# Designing a nanobody against a DUF971 family protein

The target is a DUF971 family protein from Candidatus Kryptonia: MLCPTKIERVNDKLKFTWNDGYESVLSLKFLRDNCPCAVCSAERDESSLIKLPVSGQYEIKEINLVGNYGIQITWGDGHNTGIYDFEYLRNLKEE

The starting nanobody, numbered sequentially rather than by an antibody scheme: QVQLVESGGGLVQAGGSLRLSCAASGYTSSIRYMGWYRQAPGKERELVAGINRFDGDTYYADSVKGRFTISRDNAKNTVYLQMNSLKPEDTAVYYCAAETIYSPGKKYWGQGTQVTVSS

Computed backbone of the complex, before any changes:
């Protein structure tokens, strides 16, 4: 199955090197704005919600592997409820 | 493409219960989130409950915590909303929504099912 062999922090981005030789780069802002947890998914693109910036929300405090299928990112504001599974990460497209 | 069909709405007296279902069809293997939203006449749509289908993570609005339970049957591509201790203020059209791994932030919506709670 596709999985990362390396995850590197490069400035405001994470670089993923995959076991099939592919590389992808995703900004921290994009990763946070696309957190797959239930709250983030539920609230994404709800036009009636006014969200104020939170200090540290686009900063990584910690990254942990979850089993053999994903990562949990702990953000600087303490948010850590999203499990980014590798299928999800591989299919994310940042413009 | 994902299509969503809600069912289970109806008229119920306050204190009663209803169970809503949302069946997904089409490219359902890509769905990571499904949720319930509601809209009463003259009000903005509001989030009610949601579930991540991969890891089972859930969210409930404060107004429904302890009364409503979202659950999933991934084999049937269906989510359920068990609504207990219903109140007249729960009266609304309930919509199911889904988000896929390919387009976070682009939700597919069902047609809605009416829930009416009489006093």
């Amino acid at each position: 199955m596709l999985c990362p062999t390396k995850i590197e922090r490069v400035n405001d981005k994470l670089k993923f090197t995959w076991n099939d030789g592919y590389e992808s780069v995703l900004s921290l802002k994009f990763l946070r704005d696309n957190c797959p947890c239930a709250v983030c998914s539920a609230e994404r693109d709800e036009s009636s919600l006014i969200k104020l910036p939170v200090s540290g929300q686009y900063e990584i405090k910690e990254i942990n592997l979850v089993g053999n299928y994903g990562i949990q990112i702990t953000w600087g504001d303490g948010h850590n409820t999203g499990i980014y599974d590798f299928e999800y990460l591989r299919n994310l497209k940042e413009e | 493409q994902v299509q969503l069909v809600e069912s289970g709405g109806g008229l119920v007296q306050a204190g009663g219960s209803l169970r809503l279902s949302c069946a997904a069809s089409g490219y359902t293997s890509s769905i990571r989130y499904m949720g319930w939203y509601r809209q009463a006449p003259g009000k903005e749509r509001e989030l009610v409950a949601g579930i991540n289908r991969f890891d089972g993570d859930t969210y409930y609005a404060d107004s429904v915590k302890g009364r409503f339970t979202i659950s999933r049957d991934n084999a049937k591509n269906t989510v359920y909303l068990q609504m207990n201790s219903l109140k007249p203020e729960d009266t609304a059209v309930y919509y199911c929504a889904a988000e896929t791994i390919y387009s976070p932030g682009k939700k597919y919506w069902g047609q809605g099912t009416q829930v009416t709670v009489s006093s």

All structures and effects described here come from a predictive model, and real binding may differ.

## F54L/K106E

Of the starting nanobody and the F54L/K106E variant, the variant is predicted to be the better binder. In CDR2, Phe54 packs against the target's Tyr69 and Asp85, while the smaller Leu54 keeps only Asp85. Position 106, in CDR3, just grazes the target's Asp45 as either lysine or glutamate. The binder's Glu99 gains contact with the target's Ser41. These small changes do not clearly explain the gain, and neither swap can be credited alone. Both enter the parent sequence, the best design so far.

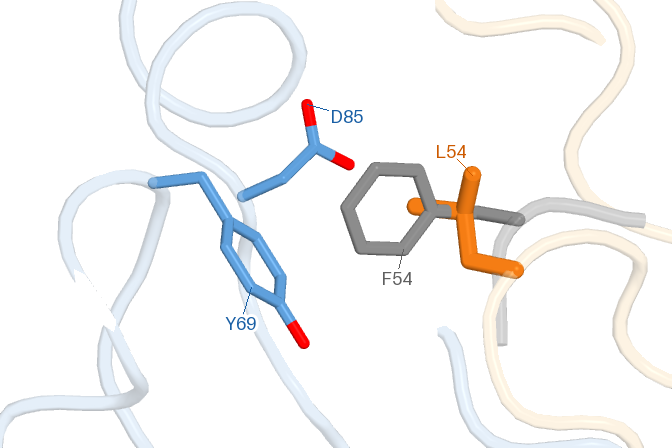
F54L beside the target's Tyr69 and Asp85, with the old side chain gray, the new one orange and target residues blue. Throughout, dashed lines are the polar contacts of just the one model drawn; the text follows the consensus of the predictions, so the two can differ.

## Y59W

When you put Y59W into the binder, predicted affinity falls sharply. Tyr59, in CDR2, rests on Ala38 and Val39 of a target helix. With tryptophan there, no reliable binding pose emerges, perhaps because these small nonpolar residues offer a poor seat for a double ring. Tyr59 stays.

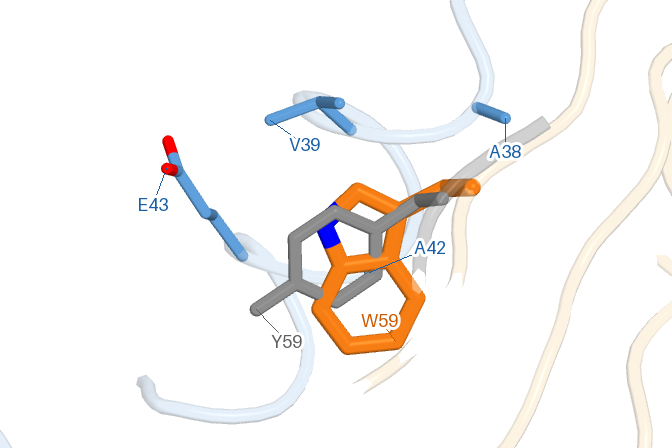
Y59W with the target's Ala38, Val39, Ala42 and Glu43.

## G50P/E99G

G50P/E99G is expected to leave the binder holding the target far less tightly. Gly50, in CDR2, lightly brushes the target's Ala38, and Glu99, in CDR3, packs against the target's Ser41 and forms a salt bridge with its Arg44. The variant cannot be placed with confidence. Proline restricts the backbone and glycine removes the charged side chain, so either swap could be responsible. Neither is kept.

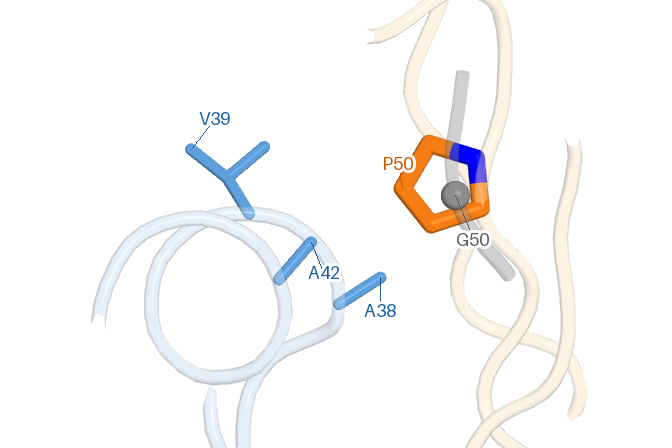
G50P with the target's Ala38, Val39 and Ala42.

## D55W

With D55W, the modelled association with the target improves. Asp55, in CDR2, packs only against the target's Ile83. Trp55 covers both Ile83 and Tyr69 and hydrogen bonds to the Ile83 backbone. A broad ring with a hydrogen bond donor plausibly suits these hydrophobic strand residues better than a short acid does. Nearby, the binder's Tyr59 gains the target's Ala42, while its Asp57 stops packing on Ala38. Trp55 joins the parent sequence.

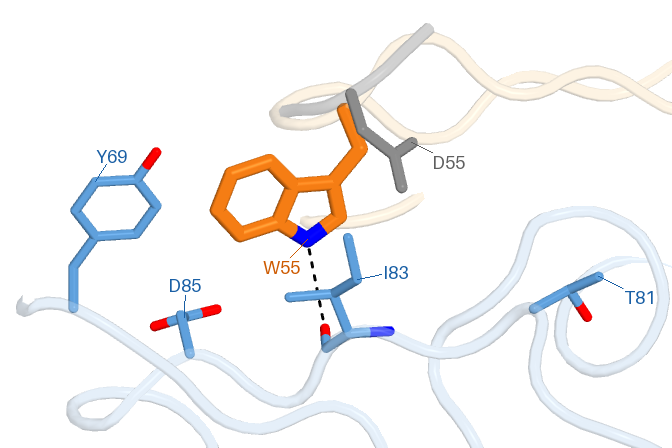
D55W with the target's Tyr69, Thr81, Ile83 and Asp85.

## E99W

Between the parent sequence and the E99W variant, the parent is predicted to bind far better. Trp99 gives up the salt bridge to the target's Arg44, packs against its Pro36, Ser41 and Tyr88, and hydrogen bonds to Ser41. But the pose shifts: the binder's Tyr33 and framework Tyr37 lose the target's Ala42, and Tyr37 moves from Glu46 to Asp45. The ring seems to make its contacts at the expense of the surrounding fit. Glu99 stays.

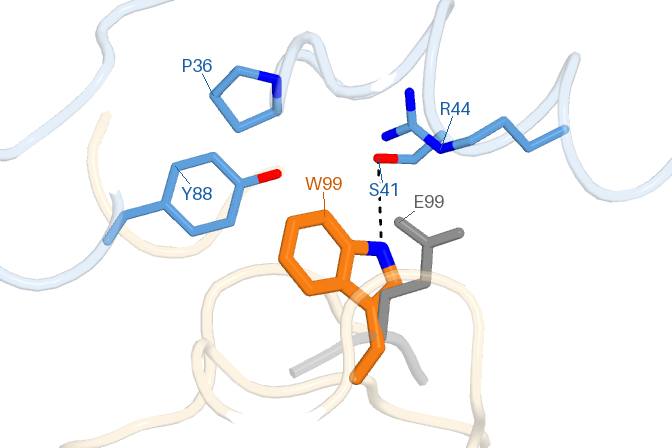
E99W with the target's Pro36, Ser41, Arg44 and Tyr88.

## K107Y

Putting K107Y into the binder lowers computed affinity steeply. Lys107, in CDR3, hydrogen bonds to the target's backbone at Ser41 and Arg44. Tyr107 keeps only the Ser41 bond and leans on Asp45, while the binder's Tyr37 and Arg45 both lose the target's Glu46. A flexible chain ending in an amine is probably better at reaching several backbone carbonyls than a rigid phenol. The swap is dropped.

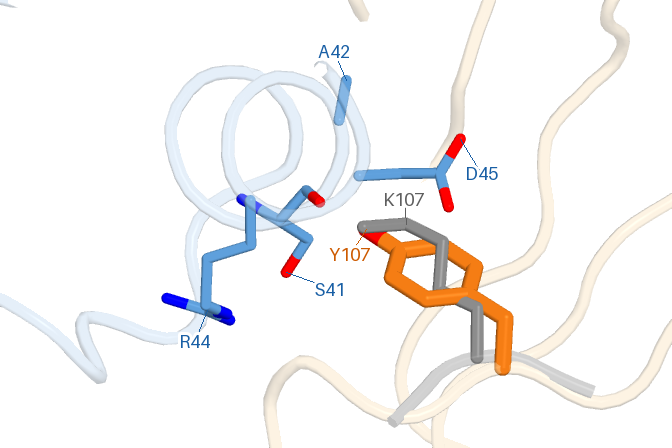
K107Y with the target's Ser41, Ala42, Arg44 and Asp45.

## R32N/Y102W

R32N/Y102W is predicted to leave the binder much more loosely bound. In the parent sequence, Arg32 of CDR1 forms salt bridges with the target's Asp85 and Glu87, and Tyr102 of CDR3 rests on its Asn91. The variant adopts a different pose, with Asn32 bonding to the target's backbone at Thr5 and Trp102 lying against a patch that includes Ile7, Leu14 and Ile60. Losing the charge pairs may release the original site, although this variant cannot separate the swaps. Both are discarded.

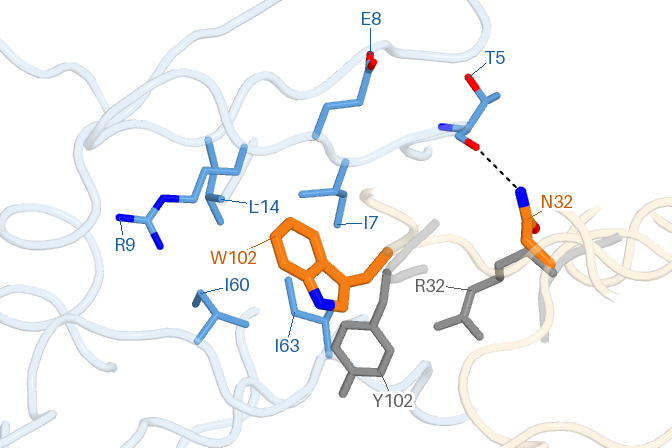
Y102W and R32N with the target's Thr5, Ile7, Glu8, Arg9, Leu14, Ile60 and Ile63, the old binder overlaid on the new pose.

## R32M/Y59F

With R32M/Y59F, the modelled association deteriorates badly. The binder again takes a different pose. Met32, long but uncharged, only skims the target's Pro4, Thr5 and Leu65, and Phe59 has no lasting contact where tyrosine covered the target's Ala38, Val39 and Ala42. Both variants lacking Arg32 have relocated, which suggests that its charge anchors the binder, though each carries a second swap. The parent sequence is unchanged.

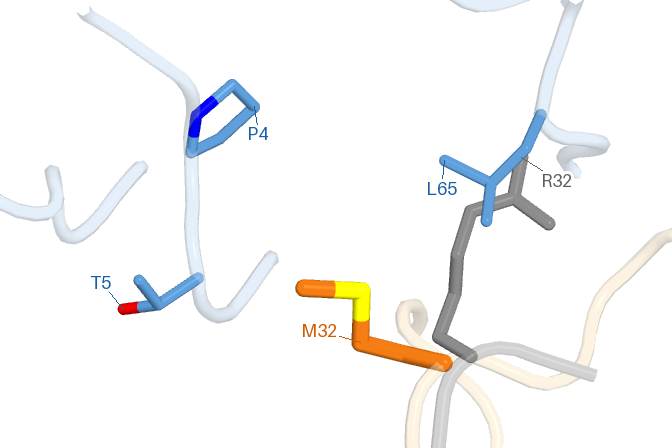
R32M with the target's Pro4, Thr5 and Leu65, the old binder overlaid on the new pose.

## Y59W alongside Trp55

Of the parent sequence, now carrying Trp55, and its Y59W variant, the parent is the better predicted binder. This time Trp59 touches the same target residues as tyrosine: Ala38, Val39 and Ala42. Farther away, however, the binder's Tyr33 and Tyr37 lose Ala42, and Tyr37 trades the target's Glu46 for Asp45. The larger ring may nudge the binder out of its seat on the helix. Tyr59 is retained.

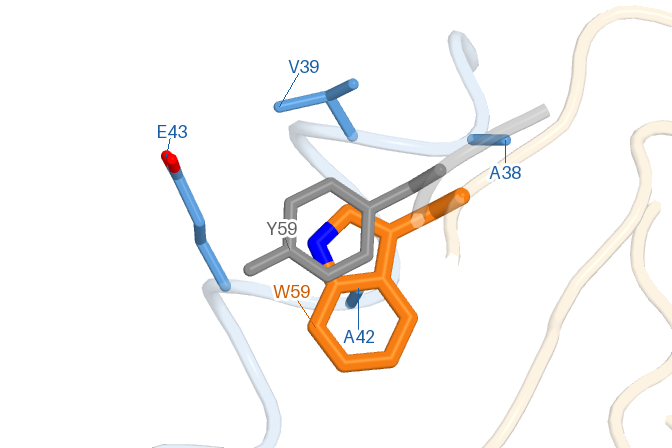
Y59W with the target's Ala38, Val39, Ala42 and Glu43.

## Y102W

When Y102W goes into the binder alone, predicted affinity holds about level. Trp102 packs against the target's Asn91, as tyrosine does, and adds a hydrogen bond to it without evident benefit. This tolerance points to R32N as the likely source of the loss in R32N/Y102W. With nothing gained, the parent sequence keeps Tyr102.

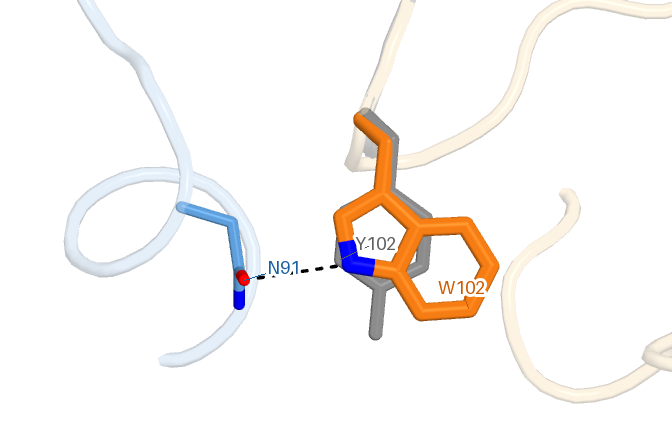
Y102W with the target's Asn91.

## E99K/G105R

E99K/G105R is expected to leave the binder binding about as tightly as before. Lys99 loses glutamate's salt bridge to the target's Arg44 but forms one with Asp45 and bonds to the Ser41 backbone. In CDR3, Gly105 hardly reaches the target's Arg44 and Asp45, whereas Arg105 packs against Arg44.

Both new positive charges sit near that arginine, and the binder's framework loses its hold on the target's Ala42 and Glu46. New salt bridges to Asp45, including one from the binder's Lys107, may offset these costs. Neither swap is carried forward.

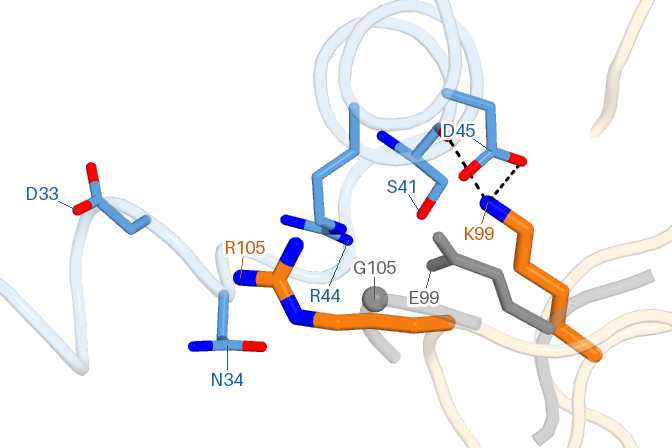
E99K and G105R with the target's Asp33, Asn34, Ser41, Arg44 and Asp45.

## I101W

With I101W, the computed association weakens greatly. Ile101, in CDR3, fits against Glu87, Tyr88 and Asn91 on a target helix. Trp101 keeps the last two but loses Glu87, and the binder's Tyr102 and Glu99 stop packing on the target's Asn91 and Ser41, respectively. The site appears to suit a compact, branched side chain, with a large ring unsettling its neighbors. Ile101 stays.

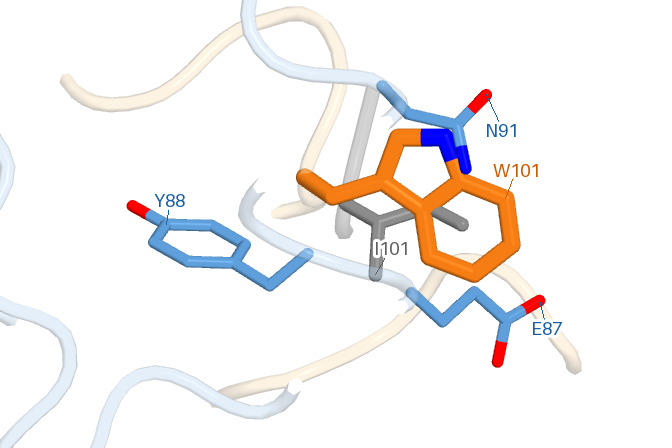
I101W with the target's Glu87, Tyr88 and Asn91.

## W55G

Comparing the parent sequence with the W55G variant, the prediction favors the parent. Gly55 scarcely reaches the target's Ile83, and both the packing on Tyr69 and the backbone hydrogen bond disappear. The binder's Asn52 and Asp57 settle against the target's Ala38, apparently without making up the loss. This supports the idea that tryptophan helps through its own contacts, beyond simply replacing an acid. Trp55 remains.

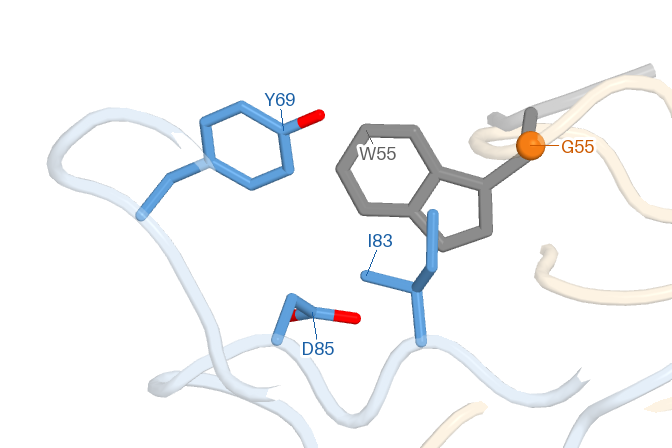
W55G with the target's Tyr69, Ile83 and Asp85.

## R53L

When you put R53L into the binder, predicted affinity rises. Neither arginine nor leucine at this CDR2 position makes a persistent contact with the target, and the only change elsewhere is that the binder's Glu99 stops packing on the target's Ser41. The contacts do not explain the improvement. Leu53 enters the parent sequence.

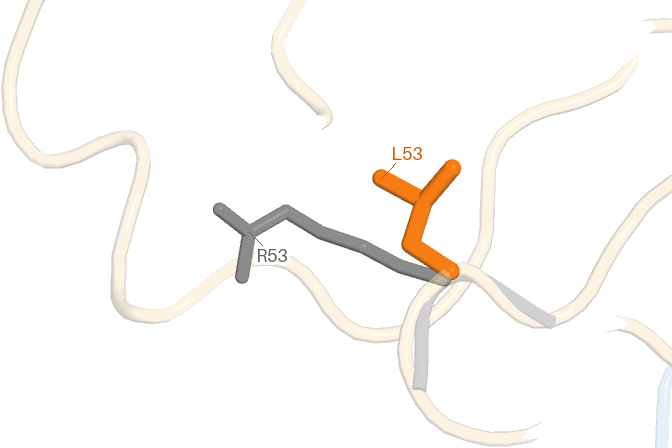
R53L, with no target residue near enough to be drawn.

## W55I/Y59W

W55I/Y59W is predicted to leave the binder gripping the target far less tightly. Ile55 still packs against the target's Ile83, but it misses Tyr69 and its side chain cannot donate a hydrogen bond. Trp59 keeps tyrosine's contacts on the target helix, yet the pose shifts, with the binder's Tyr33 sliding from the target's Ala42 to Ala38 and its Tyr37 leaving Ala42 and Glu46 for Asp45. Either swap could contribute, and both are dropped.

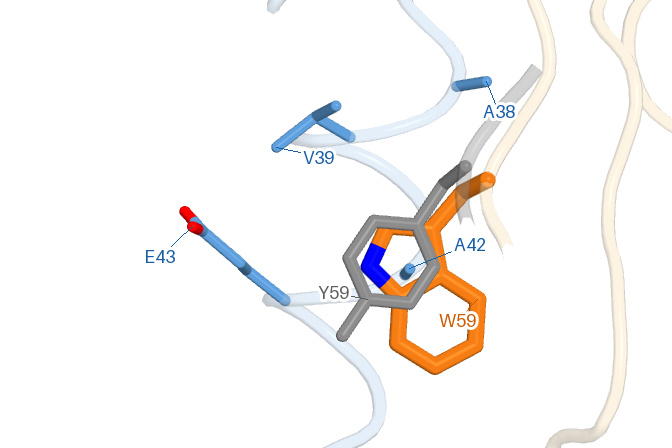
Y59W with the target's Ala38, Val39, Ala42 and Glu43.

## Y33F/E99Y

With Y33F/E99Y, the modelled association worsens markedly. Tyr33, in CDR1, packs against the target's Ser41 and Ala42, whereas Phe33 lies on Ala38 and Ser41. Tyr99 abandons the target's Arg44 to pack against and hydrogen bond with Asp45, and the binder's framework loses Ala42 and Glu46. The resemblance to E99W suggests that an aromatic ring fits poorly at position 99, though the missing hydroxyl at 33 may also matter. Neither swap is kept.

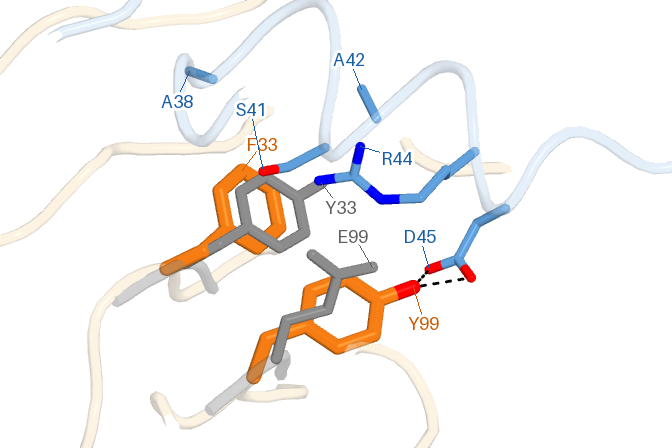
Y33F and E99Y with the target's Ala38, Ser41, Ala42, Arg44 and Asp45.

## Y59W alongside Leu53 and Trp55

Of the parent sequence, now including Leu53, and its Y59W variant, the parent is predicted to be much the better binder. Trp59 again covers the target's Ala38, Val39 and Ala42, while the binder's Tyr33 and Tyr37 are displaced as in W55I/Y59W. Thus Y59W alone is enough for a large predicted loss, probably because its bulk disturbs the fit along the helix. Tyr59 stays.

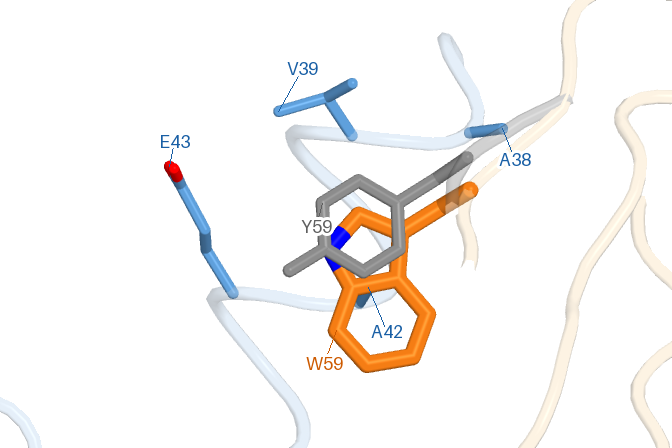
Y59W with the target's Ala38, Val39, Ala42 and Glu43.

## What the target wants from a binder

The best design carries R53L/F54L/D55W/K106E and is predicted, with a confidently modelled interface, to bind far better than the starting nanobody.

Its sequence is: QVQLVESGGGLVQAGGSLRLSCAASGYTSSIRYMGWYRQAPGKERELVAGINLLWGDTYYADSVKGRFTISRDNAKNTVYLQMNSLKPEDTAVYYCAAETIYSPGEKYWGQGTQVTVSS

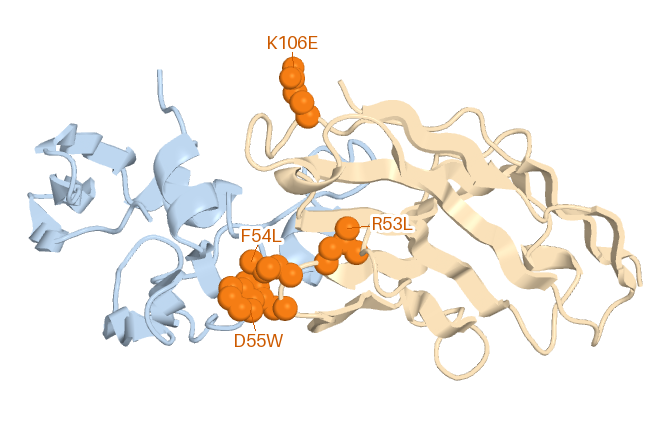
The final complex, with the target pale blue, the binder pale orange and side chains that differ from the start as orange spheres.

The predictions favor tryptophan at binder position 55, covering the target's Tyr69 and Ile83 and bonding to the backbone there. They appear to favor arginine at 32 against the target's acidic Asp85 and Glu87. Leucines at 53 and 54 and glutamate at 106 belong to the best design, but their roles are unclear, and the last two are only tested together.

Along the target's stretch from Ala38 to Glu46, the favored arrangement has binder tyrosines at 33, 37 and 59, Arg45 paired with the target's Glu46, and Lys107 bonding to the target's backbone. Position 99 seems to suit a flexible charged residue: glutamate, or lysine when accompanied by Arg105. Against the target's helix bearing Tyr88 and Asn91, compact isoleucine is favored at 101, while 102 accepts tyrosine or tryptophan.

The predictions argue against tryptophan at 59, 99 or 101, tyrosine at 107, glycine at 55, and probably any loss of charge at 32. Against this target, a larger side chain seems to pay only where it adds contact without displacing the rest of the interface.